Substitutions in a nanobody against a bacterial four-helix bundle protein

The starting design is a 120-residue nanobody modelled against the helices of a bacterial four-helix bundle protein. All structures and effects here come from comparing computed predictions, and none is measured.

Target: MKDNIVKDKSKIFAIEVINLYKYLYDVKKEFVMSKQLLRSGTSIGANIAESECAISRKDFLLKIYISLKECAETKYWLELLYATKFINEKEFANTIKNCEELRRILSATTKTVRTNLNKKI

Starting design: QVQLQESGGGLVQPGGSLRLSCAASGFTFSTYWMSWVRQAPGEGREWVSSISLLSGNTFYAKSVKGRFTIARDNVKNTLYLLMDSLKSDDTAVYYCAKEEYGSGDSYTSWGQGTQVTVSS

The two are predicted to dock like this:
Amino acid sequence: MKDNIVKDKSKIFAIEVINLYKYLYDVKKEFVMSKQLLRSGTSIGANIAESECAISRKDFLLKIYISLKECAETKYWLELLYATKFINEKEFANTIKNCEELRRILSATTKTVRTNLNKKI
Amino acid sequence: QVQLQESGGGLVQPGGSLRLSCAASGFTFSTYWMSWVRQAPGEGREWVSSISLLSGNTFYAKSVKGRFTIARDNVKNTLYLLMDSLKSDDTAVYYCAKEEYGSGDSYTSWGQGTQVTVSS
Repeated sequence: MKDNIVKDKSKIFAIEVINLYKYLYDVKKEFVMSKQLLRSGTSIGANIAESECAISRKDFLLKIYISLKECAETKYWLELLYATKFINEKEFANTIKNCEELRRILSATTKTVRTNLNKKI
Repeated sequence: QVQLQESGGGLVQPGGSLRLSCAASGFTFSTYWMSWVRQAPGEGREWVSSISLLSGNTFYAKSVKGRFTIARDNVKNTLYLLMDSLKSDDTAVYYCAKEEYGSGDSYTSWGQGTQVTVSS
């Protein structure tokens, strides 16, 4: 049941990343880091979507860990874009906050799944 | 074609309150940053507040923080500015603006504006 919330939020975040990519590419003429941000930011939701087809609880956990790694990479690109003044404080704060919210939900999900796996001995 | 129409301005005493509205059409309202920008007589345009797409994260200029509240209704396609504790310095024409991303420099469409006058 909580899966619908994280799927919805990750899709919303992906849309925000796409719009930020378009701005960076079309207005700021930033063509390299913006593509990396696009890939990592949209991959969070893509791996959550793939987890619905997981063949085991361990496979599900792996897909969620991949989404967590993509959150970390997305944060890295946002930090670089901010440090190099391609995005301002408002843009950075908004996108980082949304990315961190996803990371917290995914982290809680992995904790629950790990606990359940440890009980099956 | 994007259309933005502000309303709710008027004359108010210092310390008073107003609610501005902006009706939006011609674009997918929920997927854009929306902003309020104001212009006092003889001054340049000053950013007041922004609200992000979908998530509704809010941002305020120092001069209005704690007094103004931006909100959006994605069902009614309406942007709001709730103004409390109004001061004479808040006298301006208030514009609703659509921007591609929350840069503050990328406004693509503007409304006609609504006058707010705070009389001393």

Numbering is sequential along each chain and follows no antibody scheme. Target Lys90 is surrounded by the binder's three CDR loops: Glu99 forms a salt bridge with it, Ser50 and the Gly102 backbone hydrogen-bond to it, and Trp33 and Phe59 lie against it. In CDR2, Asn57 hydrogen-bonds to target Asn94, Lys97 and Asn98, while Leu54 covers target Ile12 and Ile15. In CDR3, Tyr101 and Ser103 rest on target Tyr23. Each trial is built on and compared with the best design so far, called the reference.

Trial 1. Once W33Y is made, the predicted interaction with the target is severely undermined. Binder Trp33 in CDR1 lies against target Lys90 and Asn94, whereas the tyrosine variant cannot be placed reliably. The smaller ring may fill this space less well in the starting design, which remains the reference.

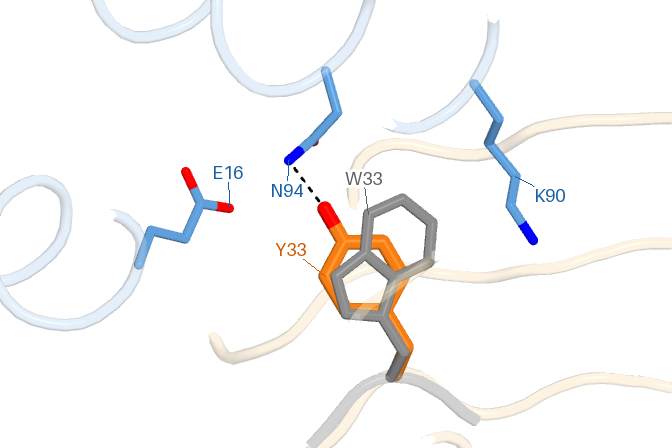
W33Y near target Glu16, Lys90 and Asn94, with the old side chain gray, the new one orange and target residues blue. These views use one predicted model apiece and draw its polar contacts as dashes; the text goes by what most predictions agree on, which may be fewer bonds.

Trial 2. With N57S and Y101L, the binder is predicted to bind far more loosely, and no dependable arrangement emerges. Serine may be too short for the hydrogen bonds of binder Asn57, and leucine lacks the aromatic face that Tyr101 offers target Tyr23. Either could be responsible, and both are dropped.

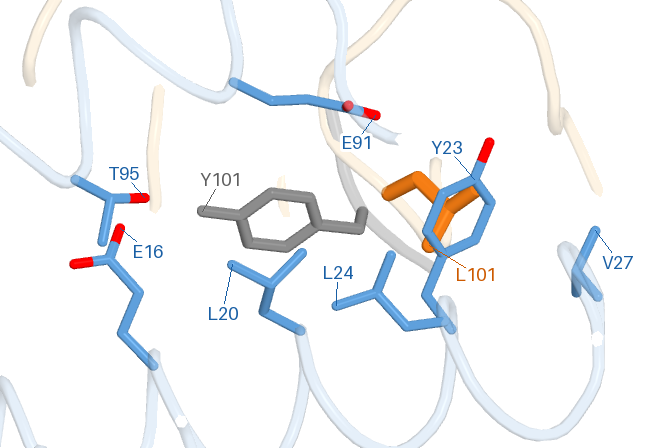
Y101L laid onto the earlier design's pose, near target Leu20, Tyr23 and Val27.

Trial 3. Carrying S52N, the binder is expected to bind worse than the reference. Binder Ser52 in CDR2 hydrogen-bonds to target Asn94. Asparagine is also polar but needs more room, which may be why the variant's position on the target becomes uncertain. Ser52 stays.

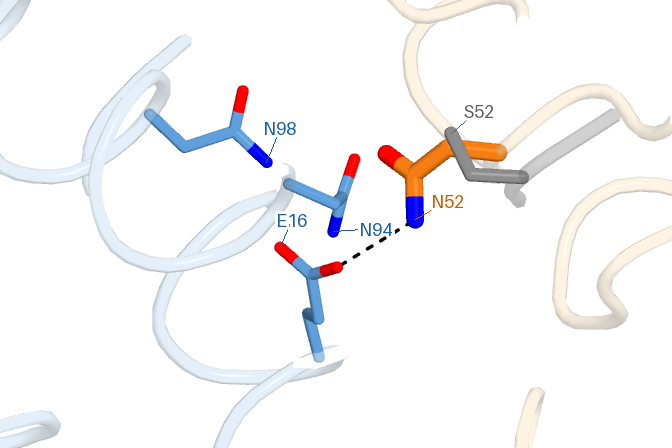
S52N near target Glu16, Asn94 and Asn98.

Trial 4. The pair L53K and Y101S impairs predicted binding. In the reference, Leu53 leans on target Glu16 and Tyr101 on target Tyr23. Lysine could in principle pair with the glutamate, but there is no trustworthy placement to show this, and serine gives up a whole aromatic ring. Neither substitution is kept.

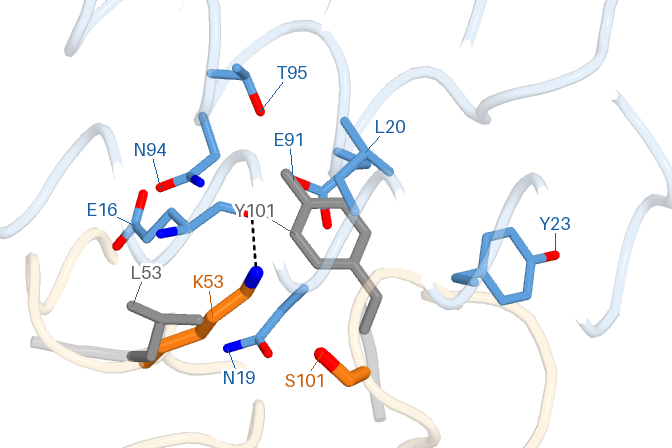
Y101S and L53K near target Glu16, Asn19, Leu20 and Tyr23.

Trial 5. When S50Y and N57S are modelled, the complex is greatly destabilized. Binder Ser50 hydrogen-bonds to target Lys90 in a well-filled site that tyrosine probably crowds, while serine at 57 shortens the reach toward target Asn94 and Asn98. The variant finds no convincing fit and is discarded.

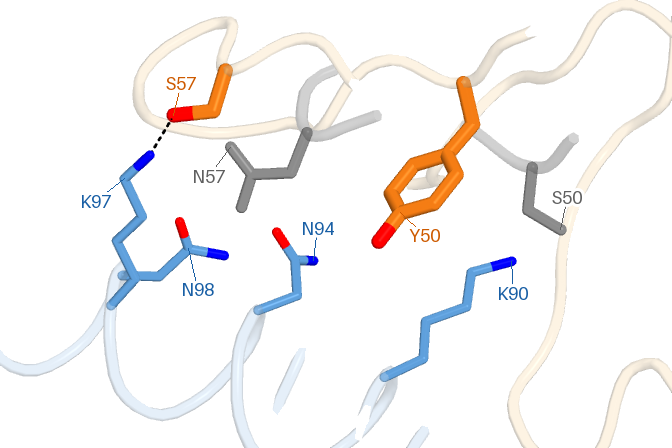
N57S and S50Y near target Lys90, Asn94, Lys97 and Asn98.

Trial 6. Introduced into the binder, F29G improves the predicted affinity. Neither phenylalanine nor glycine at this CDR1 position keeps in contact with the target, so the effect is presumably indirect, perhaps through a more flexible loop. Binder Tyr32 now meets target Asn19, and Ser55 replaces Ser52 in bonding to target Asn94. Binder Leu54 leaves target Ile12 and takes over from Leu53 against target Glu16. This variant becomes the reference.

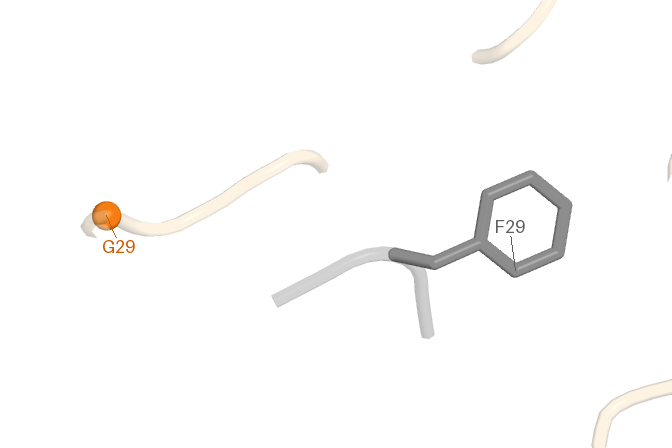
F29G, with the old binder laid onto the new pose and no target residue near enough to draw.

Trial 7. Once N57S and F59P are made, the computed interaction is much weaker. Binder Asn57 bonds to target Asn94 and Asn98, and Phe59 spans target Lys90, Ala93 and Asn94. Proline removes the aromatic ring and may distort the backbone, but the variant's placement is too uncertain to say which change matters more. Both are dropped.

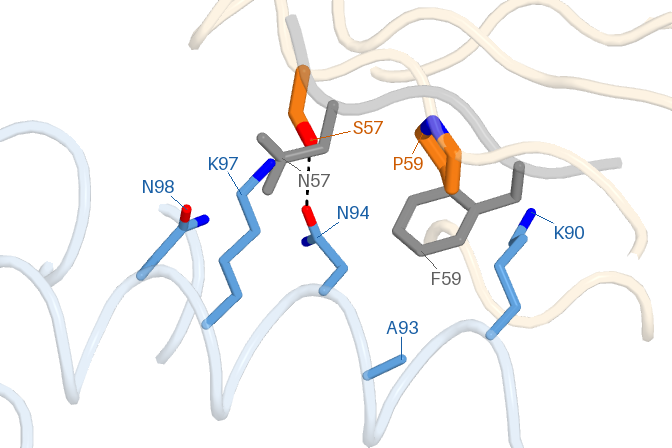
N57S and F59P near target Lys90, Ala93, Asn94, Lys97 and Asn98.

Trial 8. With S103G and S106R, the binder is predicted to bind more tightly. In CDR3, Gly103 gives up the serine's contact with target Tyr23 but retains the backbone hydrogen bond to target Asn88. Arg106 only grazes target Val27, where Ser106 had no lasting contact. Binder Asp105 gains a salt bridge with target Lys28, suggesting that the loop settles differently. The pair enters the reference, with the credit unresolved.

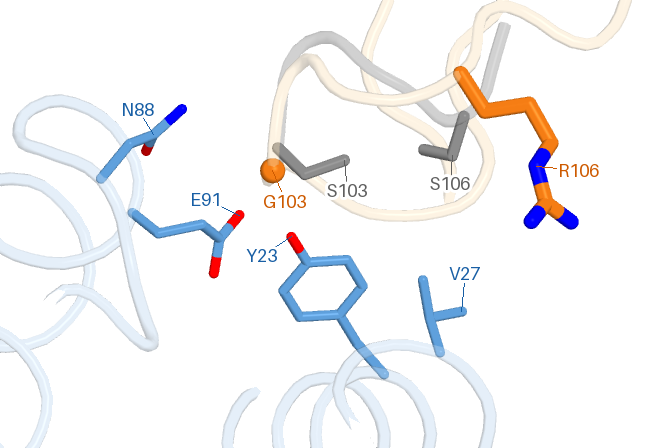
S103G and S106R near target Tyr23, Val27, Asn88 and Glu91.

Trial 9. Carrying W33Y on this newer background, the binder is expected to bind worse than the reference. Binder Trp33 touches target Lys90 and Asn94 and hydrogen-bonds to Glu91, while Tyr33 keeps only the lysine. Binder Tyr101 trades target Lys22 and Val27 for Glu91, and Gly103 loses its bond to target Asn88, so the disturbance seems to spread into CDR3. The reference is unchanged.

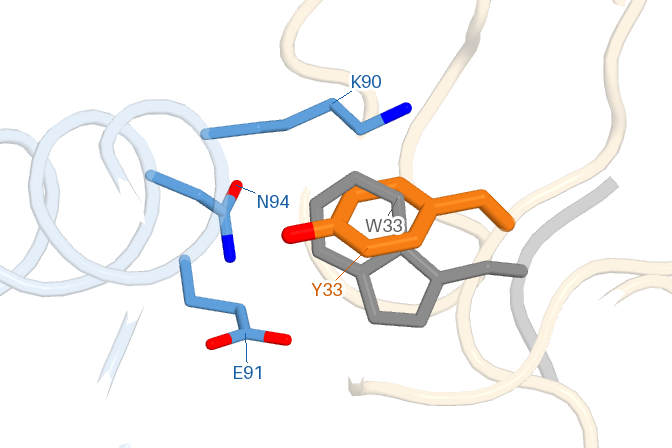
W33Y beside target Lys90, Glu91 and Asn94.

Trial 10. L54N impairs modelled binding to the target. Binder Leu54 nestles against target Ile12, Ile15 and Glu16, whereas asparagine merely brushes Ile12 and Glu16. A polar amide probably suits this largely hydrophobic patch poorly, and added contact between binder Asn57 and target Asn94 does not compensate. Leu54 stays.

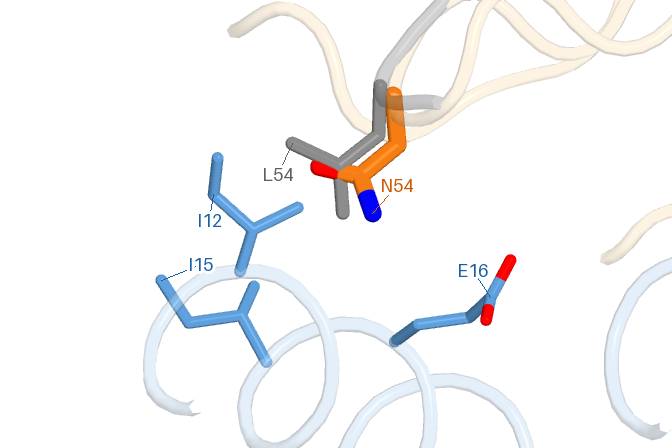
L54N beside target Ile12, Ile15 and Glu16.

Trial 11. When W33Y, L53V and D105Y are modelled, the complex is destabilized. Binder Tyr33 again keeps only target Lys90, and position 53 has no persistent contact before or after. Tyr105 exchanges the aspartate's hydrogen bond to target Tyr23 and salt bridge to Lys28 for contact with Lys90. Binder Tyr101 also loses target Lys22 and Val27, and Gly103 loses target Asn88. The losses plausibly outweigh the gain, and the set is dropped.

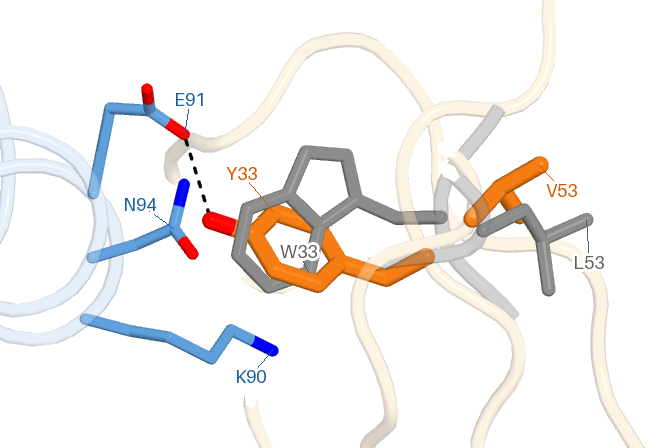
W33Y and L53V, with target Lys90, Glu91 and Asn94.

Trial 12. Introduced together, W33Y and D105Y heavily compromise the predicted affinity. Binder Tyr33 hydrogen-bonds to target Glu91 and Asn94, Tyr105 lies on target Lys90, and Arg106 reaches target Tyr23. However, binder Tyr101 abandons target Lys22, Tyr23 and Val27 for Glu16, which may be the main cost. Trial 11 differs only by L53V and suffers less, hinting that valine helps indirectly in this combination. The reference stands.

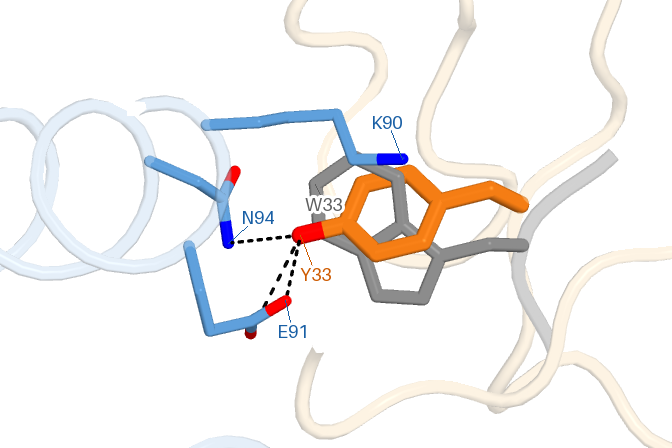
W33Y with target Lys90, Glu91 and Asn94 nearby.

Trial 13. Once Y32A and W33Y are made, the predicted interaction is strengthened. Binder Tyr33 now reproduces the tryptophan's contacts with target Lys90, Glu91 and Asn94. New hydrogen bonds link binder Ser55 to target Asn98, Asn57 to the target Asn94 backbone, and Tyr101 to target Asn19, although the CDR3 contacts lost in trial 9 are lost here too. That trial differs only by Y32A, so alanine makes the difference when Tyr33 is present. Position 32 has no stable target contact before or after, and removing its ring may let the neighbouring loops settle. Both substitutions join the reference.

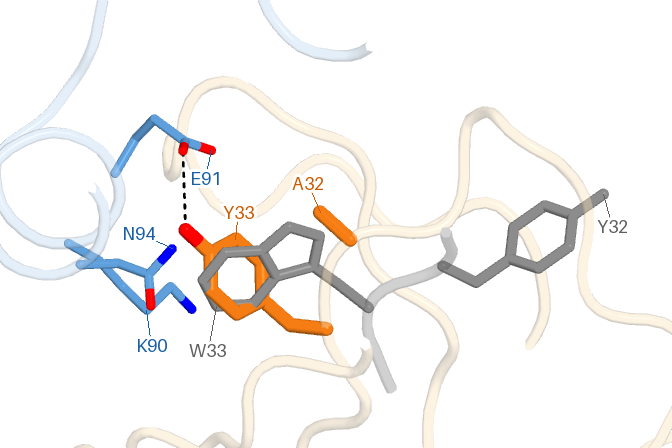
W33Y and Y32A near target Lys90, Glu91 and Asn94.

Trial 14. With Y101V and G103E, the binder is predicted to bind far more loosely. Val101 still touches target Asn19, Leu20 and Tyr23 but loses the hydrogen bond to Asn19. Glu103 forms a salt bridge with target Lys28, where glycine only skimmed the surface. Meanwhile binder Gly102 loses its backbone bond to target Asn88, Tyr33 leaves target Asn94, and Phe59 leaves target Ala93. The charge pair apparently cannot offset the poorer fit, and neither substitution is kept.

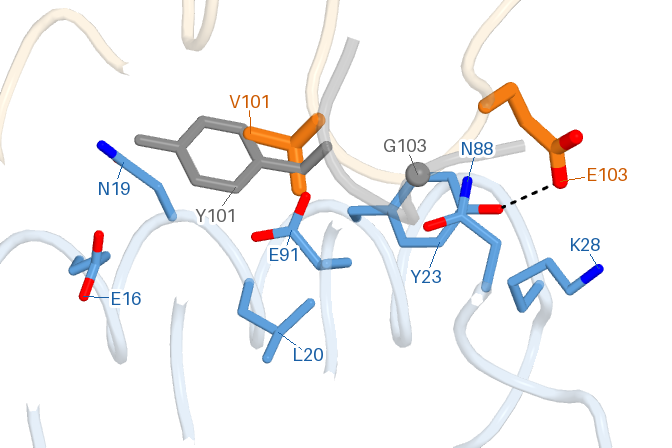
Y101V and G103E near target Asn19, Leu20, Tyr23, Lys28 and Asn88.

Trial 15. Carrying the reversions Y33W and G103S, the binder is expected to bind much worse than the reference. Trp33 lacks the tyrosine's hydrogen bond to target Glu91. Ser103 regains target Tyr23 and Asn88, but binder Ser55, Tyr101 and Gly102 lose their bonds to target Asn98, Asn19 and Asn88, respectively. One or both original residues seem ill suited to the altered loops, so Tyr33 and Gly103 stay.

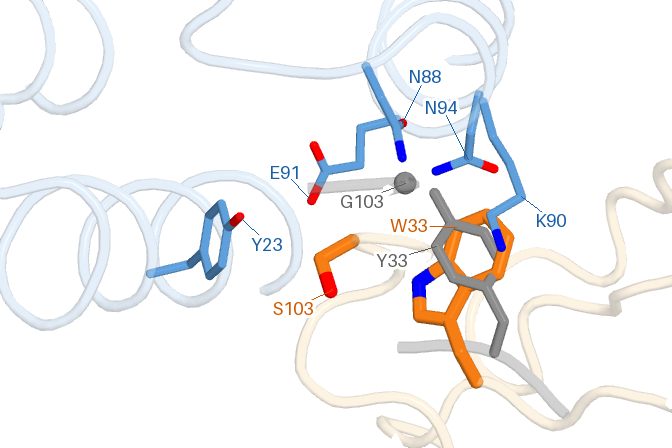
Y33W and G103S near target Tyr23, Asn88, Lys90, Glu91 and Asn94.

Trial 16. When S35L is modelled, the complex is strongly destabilized. Binder Ser35, at the end of CDR1, makes only glancing contact with target Lys90, yet with leucine the binder has no well-defined position. The larger side chain probably crowds the residues surrounding that lysine. Ser35 stays.

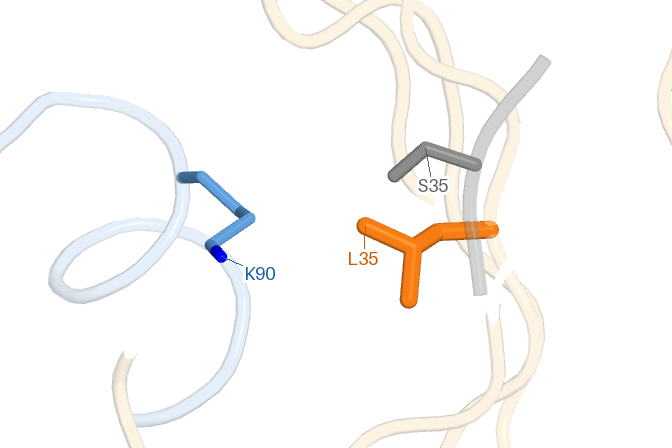
S35L beside target Lys90.

Trial 17. Introduced into the binder, S35D and N57E sharply reduce the predicted affinity. Binder Ser35 is near target Lys90 and Asn57 lies on target Lys97, so acids might seem complementary, but no reliable complex results. Aspartate may bury a charge close to binder Glu99, and glutamate cannot donate hydrogen bonds to target Asn94 and Asn98 as an amide can. Both are discarded.

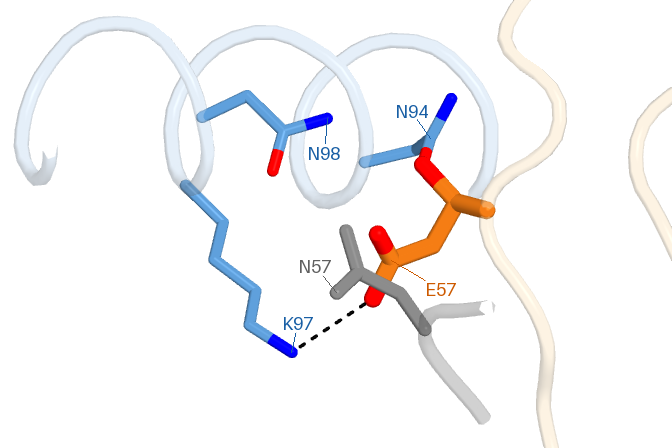
N57E beside target Asn94, Lys97 and Asn98.

Trial 18. The combination of S30D, L53V and D105Y improves predicted binding. Binder positions 30 and 53 have no sustained target contact in either form. Asp105, which in this reference pairs with target Lys90, gives way to a ring lying against the same lysine, and binder Phe59 loses target Ala93. Unlike in trials 11 and 12, no bonds to target Tyr23 or Lys28 are sacrificed, which may make tyrosine affordable. The contacts do not show which substitution brings the gain, and all are kept.

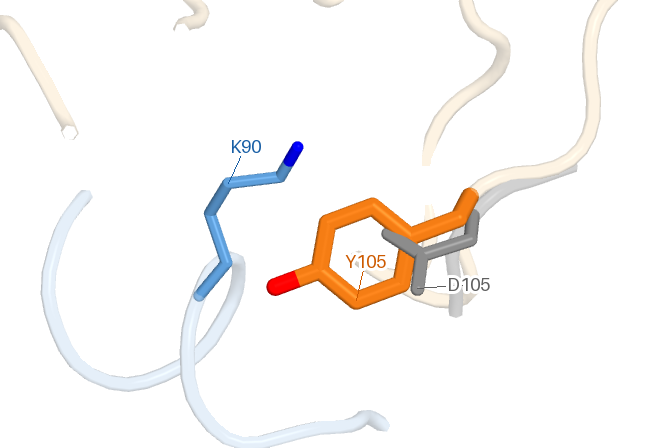
D105Y beside target Lys90.

The design from trial 18 is the best overall, with predicted binding far better than at the start. It carries F29G, S30D, Y32A, W33Y, L53V, S103G, D105Y and S106R.

Final design: QVQLQESGGGLVQPGGSLRLSCAASGFTGDTAYMSWVRQAPGEGREWVSSISVLSGNTFYAKSVKGRFTIARDNVKNTLYLLMDSLKSDDTAVYYCAKEEYGGGYRYTSWGQGTQVTVSS

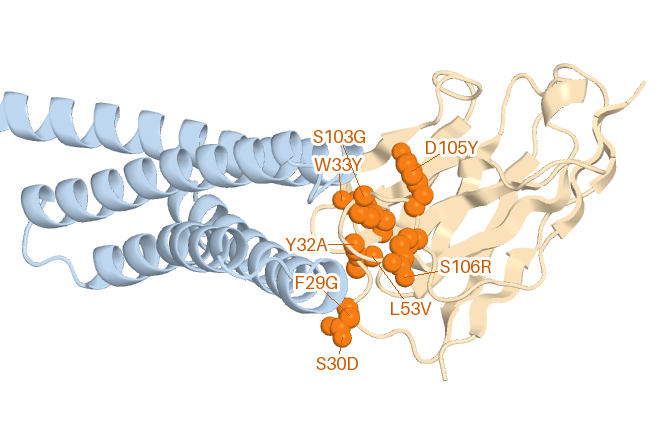
The whole final complex, with the target pale blue, the binder pale orange and side chains that differ from the start as orange spheres.

The predictions favor a binder that encloses target Lys90, with aromatic rings at 33, 59 and 105, an acid at 99, and small serines at 50 and 35. Along the same target helix, they favor neutral polar side chains, binder Ser55 and Asn57, for hydrogen bonds to target Asn94 and Asn98. On the other contacted helix, they favor hydrophobic Leu54 against target Ile15 and Glu16, and Tyr101 covering target Leu20 and Tyr23 while bonding to Asn19. Binder Glu100 adds contact with target Tyr23, and the Gly102 backbone holds target Asn88 and Glu91.

Other preferences appear to depend on loop shape. Glycine is favored at binder position 29 and features at 103 in the better designs, Tyr33 comes out ahead only alongside Ala32, and Tyr105 only on that background with Asp30 and Val53. The predictions argue against bulk at 35 and asparagine at 52 or 54. Less certainly, since these came in combinations, they also argue against a large ring at 50, proline at 59, acids at 35, 57 or 103, and shortening Asn57 or Tyr101.